# Fitting an antibody to a bacterial CENP-V/GFA domain

The surface this antibody covers is a patch of beta strands, neighboring loops and a bit of helix on a bacterial CENP-V/GFA domain-containing protein. It mixes acidic, basic and hydrophobic side chains.

Target sequence: MLMDHHKGSCHCGQVRFEADVDIERITVCNCSICTKKGFLHHRVQPENFRLIAGEDKLATYQFGTMAAKHHFCPTCGVHVFTRPRAAPELYTINVRCVDDVDLNSDKLTFVDFDGRNWDKNVGKLG

Starting antibody Fv: VH: QVQLQESGPGLVKPSQTLSLTCSFSGFSVSSHNFQMGWIRQPSGKGLEWLAHINYQGYTRYNPSLKSRLTISKDTSKNQVSLKITSVTAADTAVYFCAREHTVTDKLYSWGQGTLVTVSS VL: DIQMTQSTSSLSASVGDRVTITCRASQSIYRRLNWYQQKPGKAVKLLIYWTSTLGSGVPSRFSGSGSGTDYTLTISSLQQEDFATYFCQQTTGTYYTFGQGTKLEIK

Backbone model:
Amino acid sequence: MLMDHHKGSCHCGQVRFEADVDIERITVCNCSICTKKGFLHHRVQPENFRLIAGEDKLATYQFGTMAAKHHFCPTCGVHVFTRPRAAPELYTINVRCVDDVDLNSDKLTFVDFDGRNWDKNVGKLG
Amino acid sequence: QVQLQESGPGLVKPSQTLSLTCSFSGFSVSSHNFQMGWIRQPSGKGLEWLAHINYQGYTRYNPSLKSRLTISKDTSKNQVSLKITSVTAADTAVYFCAREHTVTDKLYSWGQGTLVTVSS
Amino acid sequence: DIQMTQSTSSLSASVGDRVTITCRASQSIYRRLNWYQQKPGKAVKLLIYWTSTLGSGVPSRFSGSGSGTDYTLTISSLQQEDFATYFCQQTTGTYYTFGQGTKLEIK
């Protein structure tokens, strides 16, 4: 049971992943990188995330404390998933990259996270 | 064709600084997926990860050794270096450089290793 | 600090045997577990990453499994060239740690 199976990709298709996760609550972070890249966050347990293609194509960007790893396709520029700062054992997928999610669906809840004040708010990440 | 080669002094006296260089071909320190680590193996013992550096210059160190380690890269020479200060006999080991994948953290291409002996 | 334990330091087997090498982590490592092969005079070789994914050029007789704290490397039919020392490595923590190694000797 019981989690939905999702497929996701960058725009050009060179990077593809699968994830078993119920996408219902999407985190919107206002920090500088998230604002610029338009990344819509959903956490995925590591046993439920699989990189299917593009392992050798992916680029990784880090900044500040260098704790988070931001993974993107260098060909099309799309950010696909992140290894987050607060839980480096988890993946955070970009829901915009998930093939079968309708971002206009009323089944989705968008939850704001104030990443500009990350140290005060990190305990609120779900 | 990817090739990695460590070079080092062979013999270092206690309290001195050990310097190692990894030279390589077939990939660049400037590539967006560049990441390289150092690993050592004392004689008859296991492997110990020491440090890594990526194309941005981000570094991570084994915390048990962090105060004595410096990893750096030289873009013009396409090389990575490791320095270990205040060496003792416990630093005698074979030292390897290896490519470290930025997404999976695997060490997927290793040099042959270079032996460094710390002795009076 | 995540400690990796390979309880068997040395193992003897014959060509054709099924061999299993185990590795235990001091805490959950979420399948971020790699296996390496070291032969005298040769560069260390990646065998398996993320518990079960074969590295490039690795024969299909090698496989990996596990979850949580307990992981295994299996060689389904041992070949003469598989004489080596095998190391597990976790990549979950802020830095990587290895097991102490299991030396596989061919009878």
């Amino acid at each position: 049971m019981l989690m939905d199976h999702h497929k996701g990709s960058c725009h050009c298709g060179q990077v593809r992943f699968e994830a078993d996760v119920d996408i219902e609550r999407i985190t919107v972070c206002n920090c500088s990188i998230c604002t610029k890249k338009g990344f819509l966050h959903h956490r995925v347990q590591p046993e439920n995330f699989r990189l299917i293609a593009g392992e050798d194509k992916l680029a990784t960007y880090q900044f500040g404390t260098m704790a988070a790893k931001h993974h993107f396709c260098p060909t099309c520029g799309v950010h696909v998933f992140t290894r987050p700062r607060a839980a480096p054992e988890l993946y955070t997928i970009n829901v915009r990259c998930v093939d079968d999610v309708d971002l206009n669906s009323d089944k989705l809840t968008f939850v704001d996270f104030d990443g500009r004040n990350w140290d005060k708010n990190v305990g609120k990440l779900g | 064709q990817v090739q990695l080669q460590e070079s080092g002094p062979g013999l270092v006296k206690p309290s001195q600084t050990l310097s190692l260089t990894c030279s390589f071909s077939g990939f660049s320190v400037s590539s967006h997926n560049f990441q390289m680590g150092w690993i050592r193996q004392p004689s008859g013992k296991g492997l110990e990860w020491l440090a890594h550096i990526n194309y941005q210059g981000y570094t991570r160190y084994n915390p048990s050794l962090k105060s004595r380690l410096t990893i750096s890269k030289d873009t013009s020479k396409n090389q990575v270096s490791l320095k270990i200060t205040s060496v003792t006999a416990a630093d005698t080991a074979v030292y390897f450089c290896a490519r470290e994948h930025t997404v999976t953290d695997k060490l997927y291409s290793w040099g042959q290793g270079t032996l460094v002996t710390v002795s009076s | 600090d995540i400690q990796m334990t390979q309880s068997t330091s040395s193992l003897s087997a014959s060509v054709g045997d099924r061999v299993t090498i185990t590795c235990r982590a001091s805490q959950s490592i979420y399948r971020r577990l790699n296996w390496y092969q070291q032969k005298p005079g040769k560069a260390v070789k990646l065998l398996i990453y993320w518990t079960s994914t074969l590295g490039s050029g690795v024969p299909s007789r090698f496989s990996g499994s596990g979850s949580g704290t307990d992981y295994t490397l299996t060689i389904s039919s041992l070949q003469q060239e598989d004489f080596a020392t095998y190391f597990c490595q976790q990549t979950t923590g802020t830095y990587y740690t290895f097991g102490q190694g299991t030396k596989l000797e061919i009878k």

Heavy and light chain residues carry the prefixes H: and L:, and target residues have none. Numbering is sequential along each chain, not by an antibody scheme. Each trial alters the parent sequence, meaning the best design so far. Every structure and outcome here is a model's prediction, not a laboratory measurement.

## Trial 1: H:Q56N and H:D105N

Q: In CDR-H2, H:Q56 rests against Y61 and hydrogen bonds to the Q62 backbone. In CDR-H3, H:D105 forms salt bridges with K69 and R83. What if both become asparagine?

A: The design ranks far lower, and the antibody cannot be placed reliably. Removing the charge opposite K69 and R83 is a plausible cause, though shortening H:Q56 could also contribute.

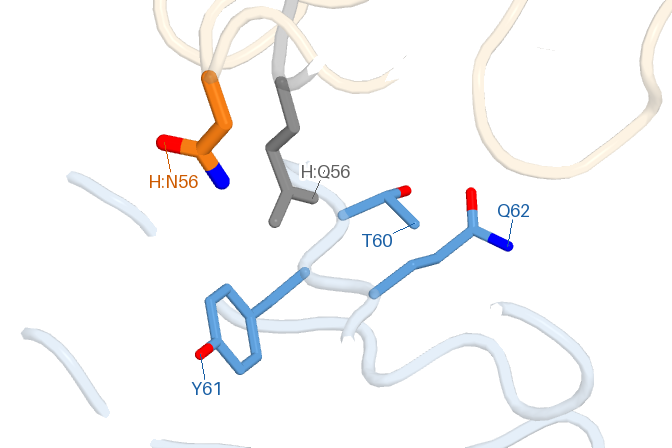
H:Q56N beside T60, Y61 and Q62, with the old side chain gray, the new one orange and target residues blue. Throughout, dashed lines are the polar contacts of just the one model drawn; the text follows the consensus of the predictions, so the two can differ.

## Trial 2: H:K106N

Q: H:K106, in CDR-H3, makes a salt bridge with E55. How does a neutral asparagine compare?

A: It ranks about the same, so the parent sequence stays. H:N106 has no lasting contact with the target, and H:Y58 trades its hydrogen bond to the M66 backbone for contact with F63. This salt bridge appears dispensable.

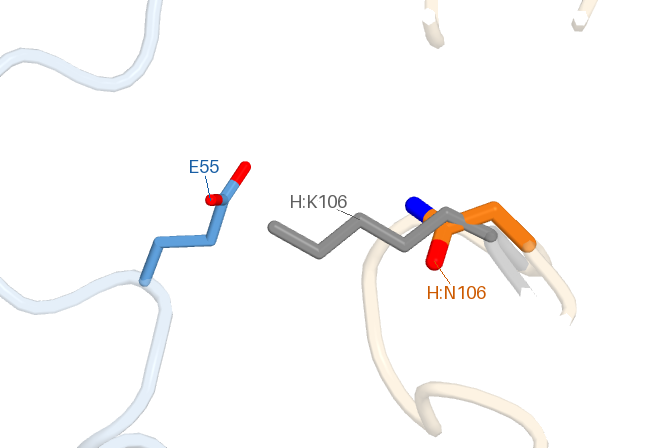
H:K106N beside target residue E55.

## Trial 3: H:H101A

Q: H:H101, in CDR-H3, lies against E55 and hydrogen bonds to D56 and the E55 backbone. What does trimming it to alanine do?

A: The substitution is expected to help and joins the parent sequence. Alanine still touches E55, while nearby H:V103 gains contact with L51 and E55 and bonds to E55 through its own backbone. The histidine's hydrogen bonds disappear, as do those from H:Y58 to M66, L:R32 to Y91 and L:Y49 to E55. A smaller residue may let the loop settle well enough to outweigh those losses.

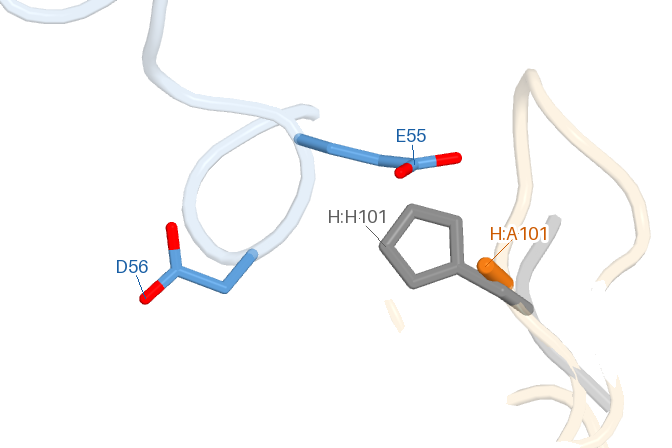
H:H101A with target residues E55 and D56.

## Trial 4: H:V103R

Q: H:V103 now sits among L51, E55, H71, F81 and Y91, its backbone hydrogen bonding to E55 and Y91. How does arginine fare here?

A: The calculation strongly disfavors it and finds no dependable arrangement for the complex. Although E55 offers an opposite charge, this largely hydrophobic pocket probably cannot house a long, charged side chain.

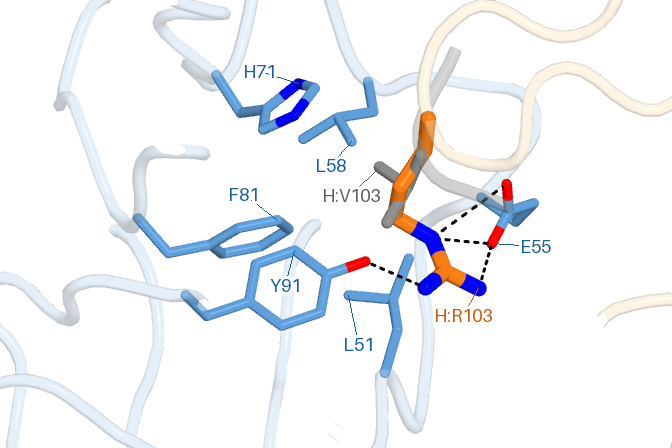
H:V103R among target residues L51, E55, L58, H71, F81 and Y91.

## Trial 5: H:Y58K

Q: H:Y58, in CDR-H2, leans on M66. What happens when lysine replaces the ring?

A: The ranking hardly moves, and tyrosine stays. Lysine also touches M66, so its hydrocarbon stem may be an adequate stand-in.

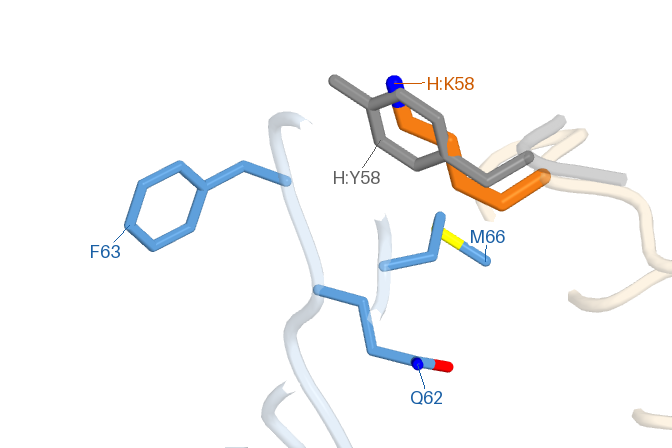
H:Y58K near target residues Q62, F63 and M66.

## Trial 6: H:Y58F

Q: What if the same tyrosine, still against M66, loses only its hydroxyl?

A: This is expected neither to help nor to hurt, leaving the parent sequence unchanged. Phenylalanine contacts Q62 and F63 instead of M66, which suggests that this target loop accepts different packing arrangements.

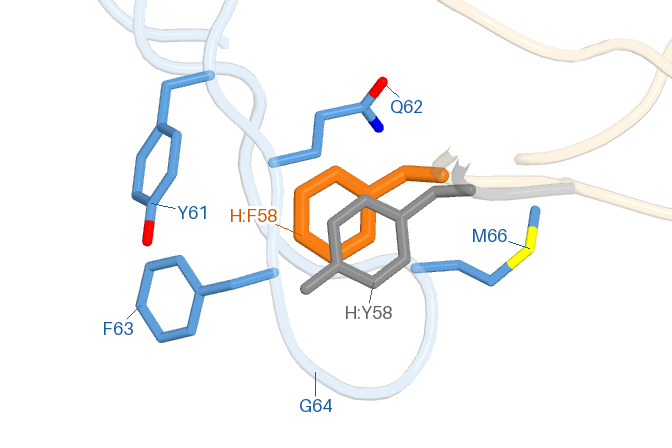
H:Y58F with target residues Y61, Q62, F63, G64 and M66.

## Trial 7: H:H32Q and H:T102Q

Q: H:H32, in CDR-H1, touches A59, and the backbone of H:T102, in CDR-H3, hydrogen bonds to K69. What does glutamine do at both positions?

A: The pair ranks about level with the parent sequence and is not kept. H:Q32 only grazes A59, T60, F72 and P74. H:Q102 meets L58 and hydrogen bonds to T60, including its backbone, while H:Y55 loses its own bond to that backbone. Gains and losses may cancel.

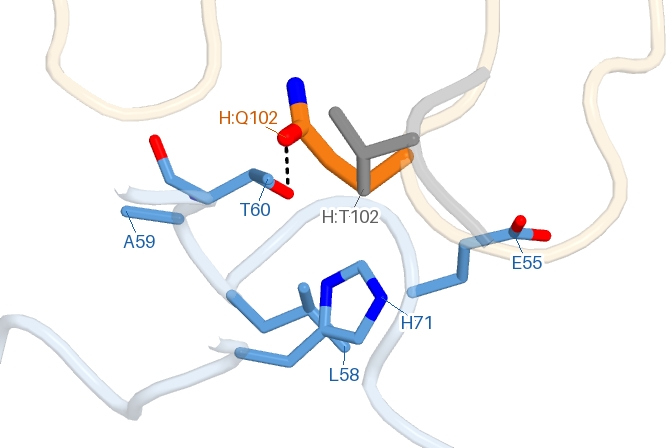
H:T102Q with target residues E55, L58, A59, T60 and H71.

## Trial 8: H:H32P

Q: H:H32 still rests on A59. How does proline compare?

A: Proline ranks higher and is carried forward. It keeps the A59 contact and adds a backbone-to-backbone hydrogen bond with T60, while H:N33 gains a bond to the L58 backbone. Proline restricts its own main chain, so it may hold CDR-H1 in a shape that matches this strand.

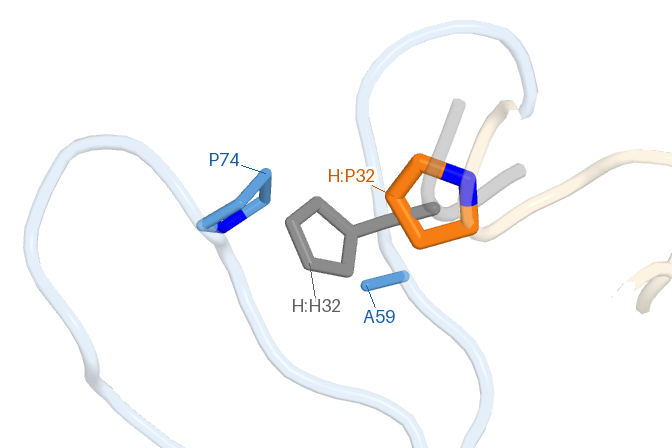
H:H32P beside target residues A59 and P74.

## Trial 9: H:Q35V and L:T92L

Q: H:Q35, in CDR-H1, just brushes K69, and L:T92, in CDR-L3, has only a glancing contact with E89. What if both turn hydrophobic?

A: The calculation favors the pair, and both enter the parent sequence. H:V35 makes no consistent target contact, whereas L:L92 lies against E89 and hydrogen bonds to R83 through its backbone. Leucine may improve the local fit, or valine may act within the antibody; neither can be credited alone.

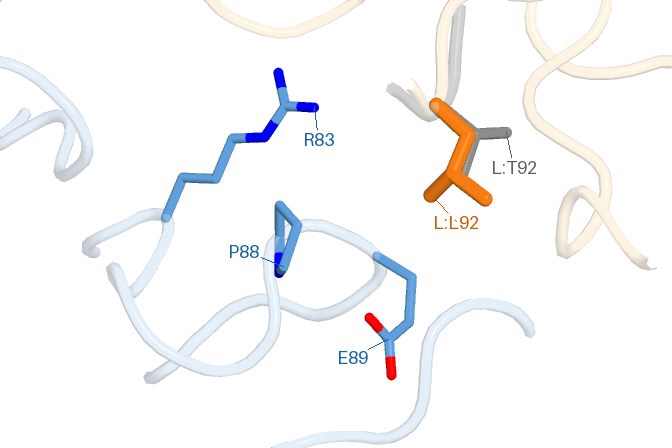
L:T92L with target residues R83, P88 and E89.

## Trial 10: H:Y55M

Q: H:Y55, in CDR-H2, hydrogen bonds to the T60 backbone. What follows from a change to methionine?

A: It is expected to hurt badly. Methionine finds no stable contact. H:P32 picks up P74 but loses its T60 bond, H:N33 loses its L58 bond, and L:R32 leaves P46. Tyrosine may brace CDR-H1 against the target. Its hydrogen bond was lost without a net penalty in trial 7, but there the ring remained and H:Q102 bonded to the T60 backbone.

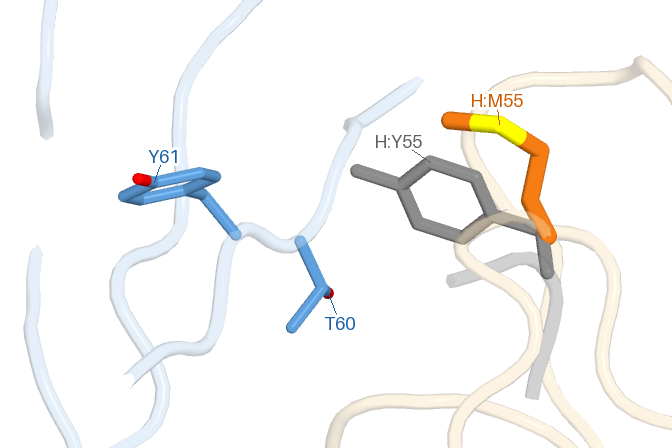
H:Y55M beside target residues T60 and Y61.

## Trial 11: H:V103I and L:T53N

Q: H:V103 contacts L51, E55, L58, H71, F81 and Y91, with its backbone bonded to E55. L:T53, in CDR-L2, has no regular target partner. How do isoleucine and asparagine, respectively, fare?

A: Together they rank far lower, with no trustworthy model of the complex. Isoleucine's extra carbon may overfill a snug pocket, but an indirect effect of L:T53N cannot be excluded.

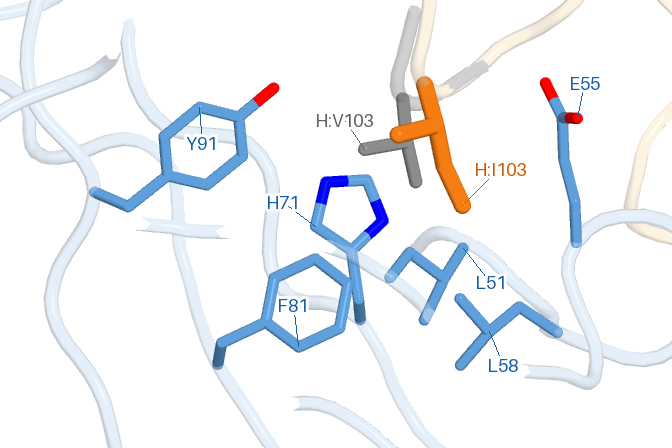
H:V103I among target residues L51, E55, L58, H71, F81 and Y91.

## Trial 12: H:P32S and L:Y30K

Q: H:P32 touches A59 and pairs backbone to backbone with T60, while L:Y30, in CDR-L1, lies against P46 and E89. What do serine and lysine do in their places?

A: The calculation disfavors the combination. Serine preserves proline's contacts. Lysine keeps P46 and hydrogen bonds to Q45 but leaves E89, and the H:V103 backbone gains a bond to Y91. The cost could lie in lost aromatic packing, a more flexible CDR-H1, or both.

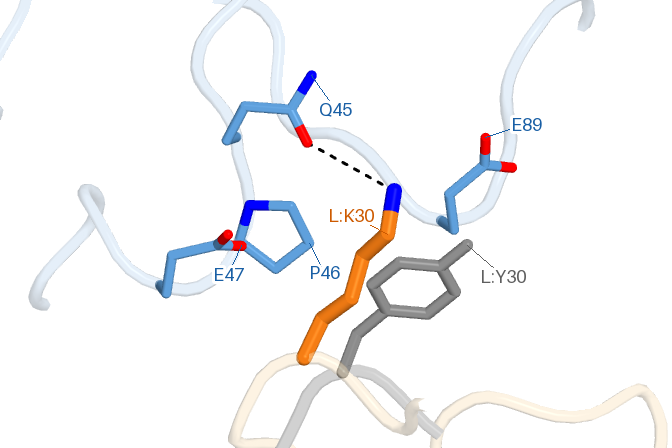
L:Y30K with target residues Q45, P46, E47 and E89.

## Trial 13: H:P32W and H:T104K

Q: H:P32 engages A59 and T60, and H:T104, in CDR-H3, sits against E55, hydrogen bonding through both backbone and side chain. What if they become tryptophan and lysine?

A: The design ranks lower. Tryptophan spreads over A59, F72 and P74 without the T60 bond, and lysine exchanges threonine's contacts for a salt bridge with E55. The bonds from H:N33 to L58 and H:N54 to Q62 vanish, H:Y58 shifts its packing from M66 to F63 and bonds to the G64 backbone, and L:R32 gains packing against E89. The bulkier residues may disturb a polar network worth more than the new contacts.

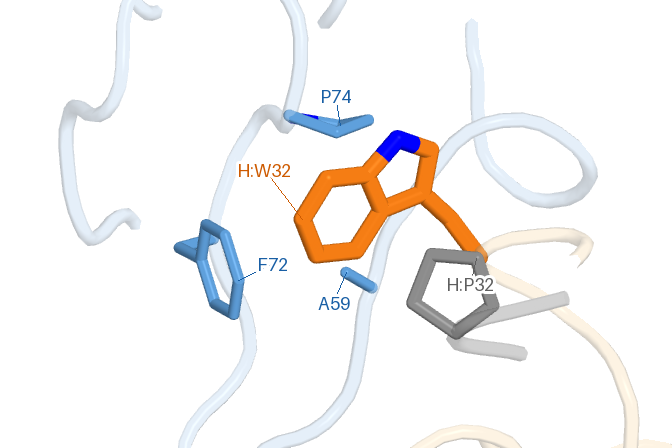
H:P32W with target residues A59, F72 and P74.

## Trial 14: H:T102N and L:L92H

Q: H:T102 touches and hydrogen bonds to T60, and its backbone bonds to K69. L:L92 contacts E89, and its backbone bonds to R83. How do asparagine and histidine compare?

A: The pair is expected to hurt greatly. H:N102 retains the T60 packing and K69 bond but not the T60 hydrogen bond, and L:H92 holds only E89. Both H:N33 and H:V103 lose L58, although the H:V103 backbone gains a bond to Y91. Either substitution might unsettle the fit of neighboring loops.

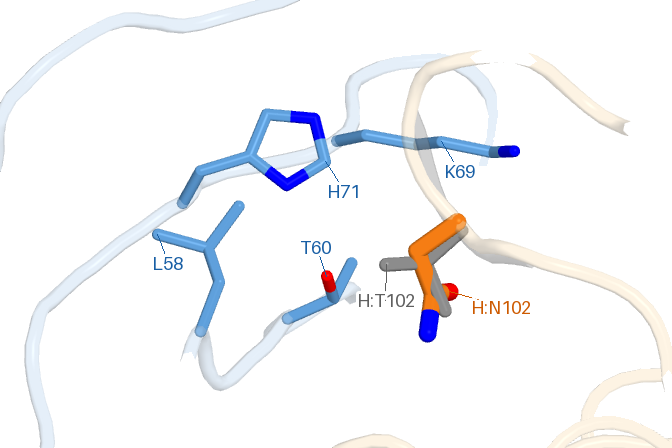
H:T102N with target residues L58, T60, K69 and H71.

## Trial 15: H:Y58I and H:V103R

Q: H:Y58 now lies against Q62 and M66 and bonds to the M66 backbone, while H:V103 occupies its pocket beside F81 and Y91. What happens with isoleucine at the former and arginine at the latter?

A: This design ranks far lower, and its placement on the target is uncertain. Arginine alone had the same effect in trial 4, making it the likely cause and leaving isoleucine's effect unknown.

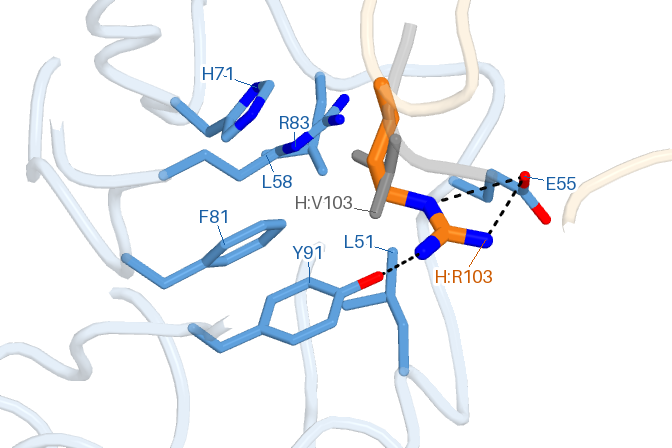
H:V103R among target residues L51, E55, L58, H71, F81, R83 and Y91.

## What this target wants from a binder

The best design comes from trial 9 and carries H:H32P, H:Q35V, H:H101A and L:T92L. It ranks far higher than the start, and its interface is predicted with moderate confidence.

Final sequence: VH: QVQLQESGPGLVKPSQTLSLTCSFSGFSVSSPNFVMGWIRQPSGKGLEWLAHINYQGYTRYNPSLKSRLTISKDTSKNQVSLKITSVTAADTAVYFCAREATVTDKLYSWGQGTLVTVSS VL: DIQMTQSTSSLSASVGDRVTITCRASQSIYRRLNWYQQKPGKAVKLLIYWTSTLGSGVPSRFSGSGSGTDYTLTISSLQQEDFATYFCQQTLGTYYTFGQGTKLEIK

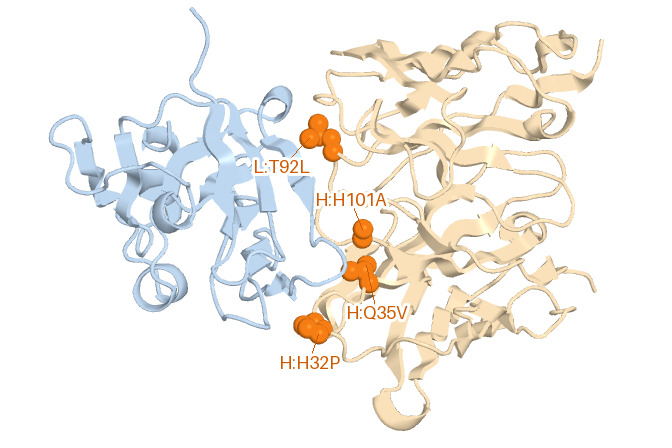
The whole final complex, with the target pale blue, the binder pale orange and side chains that differ from the start as orange spheres.

The predictions favor an interface centered on CDR-H3: a compact hydrophobic H:V103 among L51, L58, H71, F81 and Y91, with a small H:A101 nearby. The best design also keeps H:T102 bonded to T60, H:T104 bonded to E55 and acidic H:D105 opposite K69 and R83, although these were only changed in pairs.

Along the target backbone at L58 and T60, the predictions favor hydrogen bonding supported by rigid H:P32 and aromatic H:Y55. Near E89, they favor hydrophobic L:L92, tested together with H:V35, and possibly the ring of L:Y30. H:Y58 and H:K106 look more forgiving.

The clearest things to avoid are arginine in the valine's pocket and methionine in place of H:Y55. Even modest extra bulk in that pocket is suspect, as is removing the negative charge that faces K69 and R83.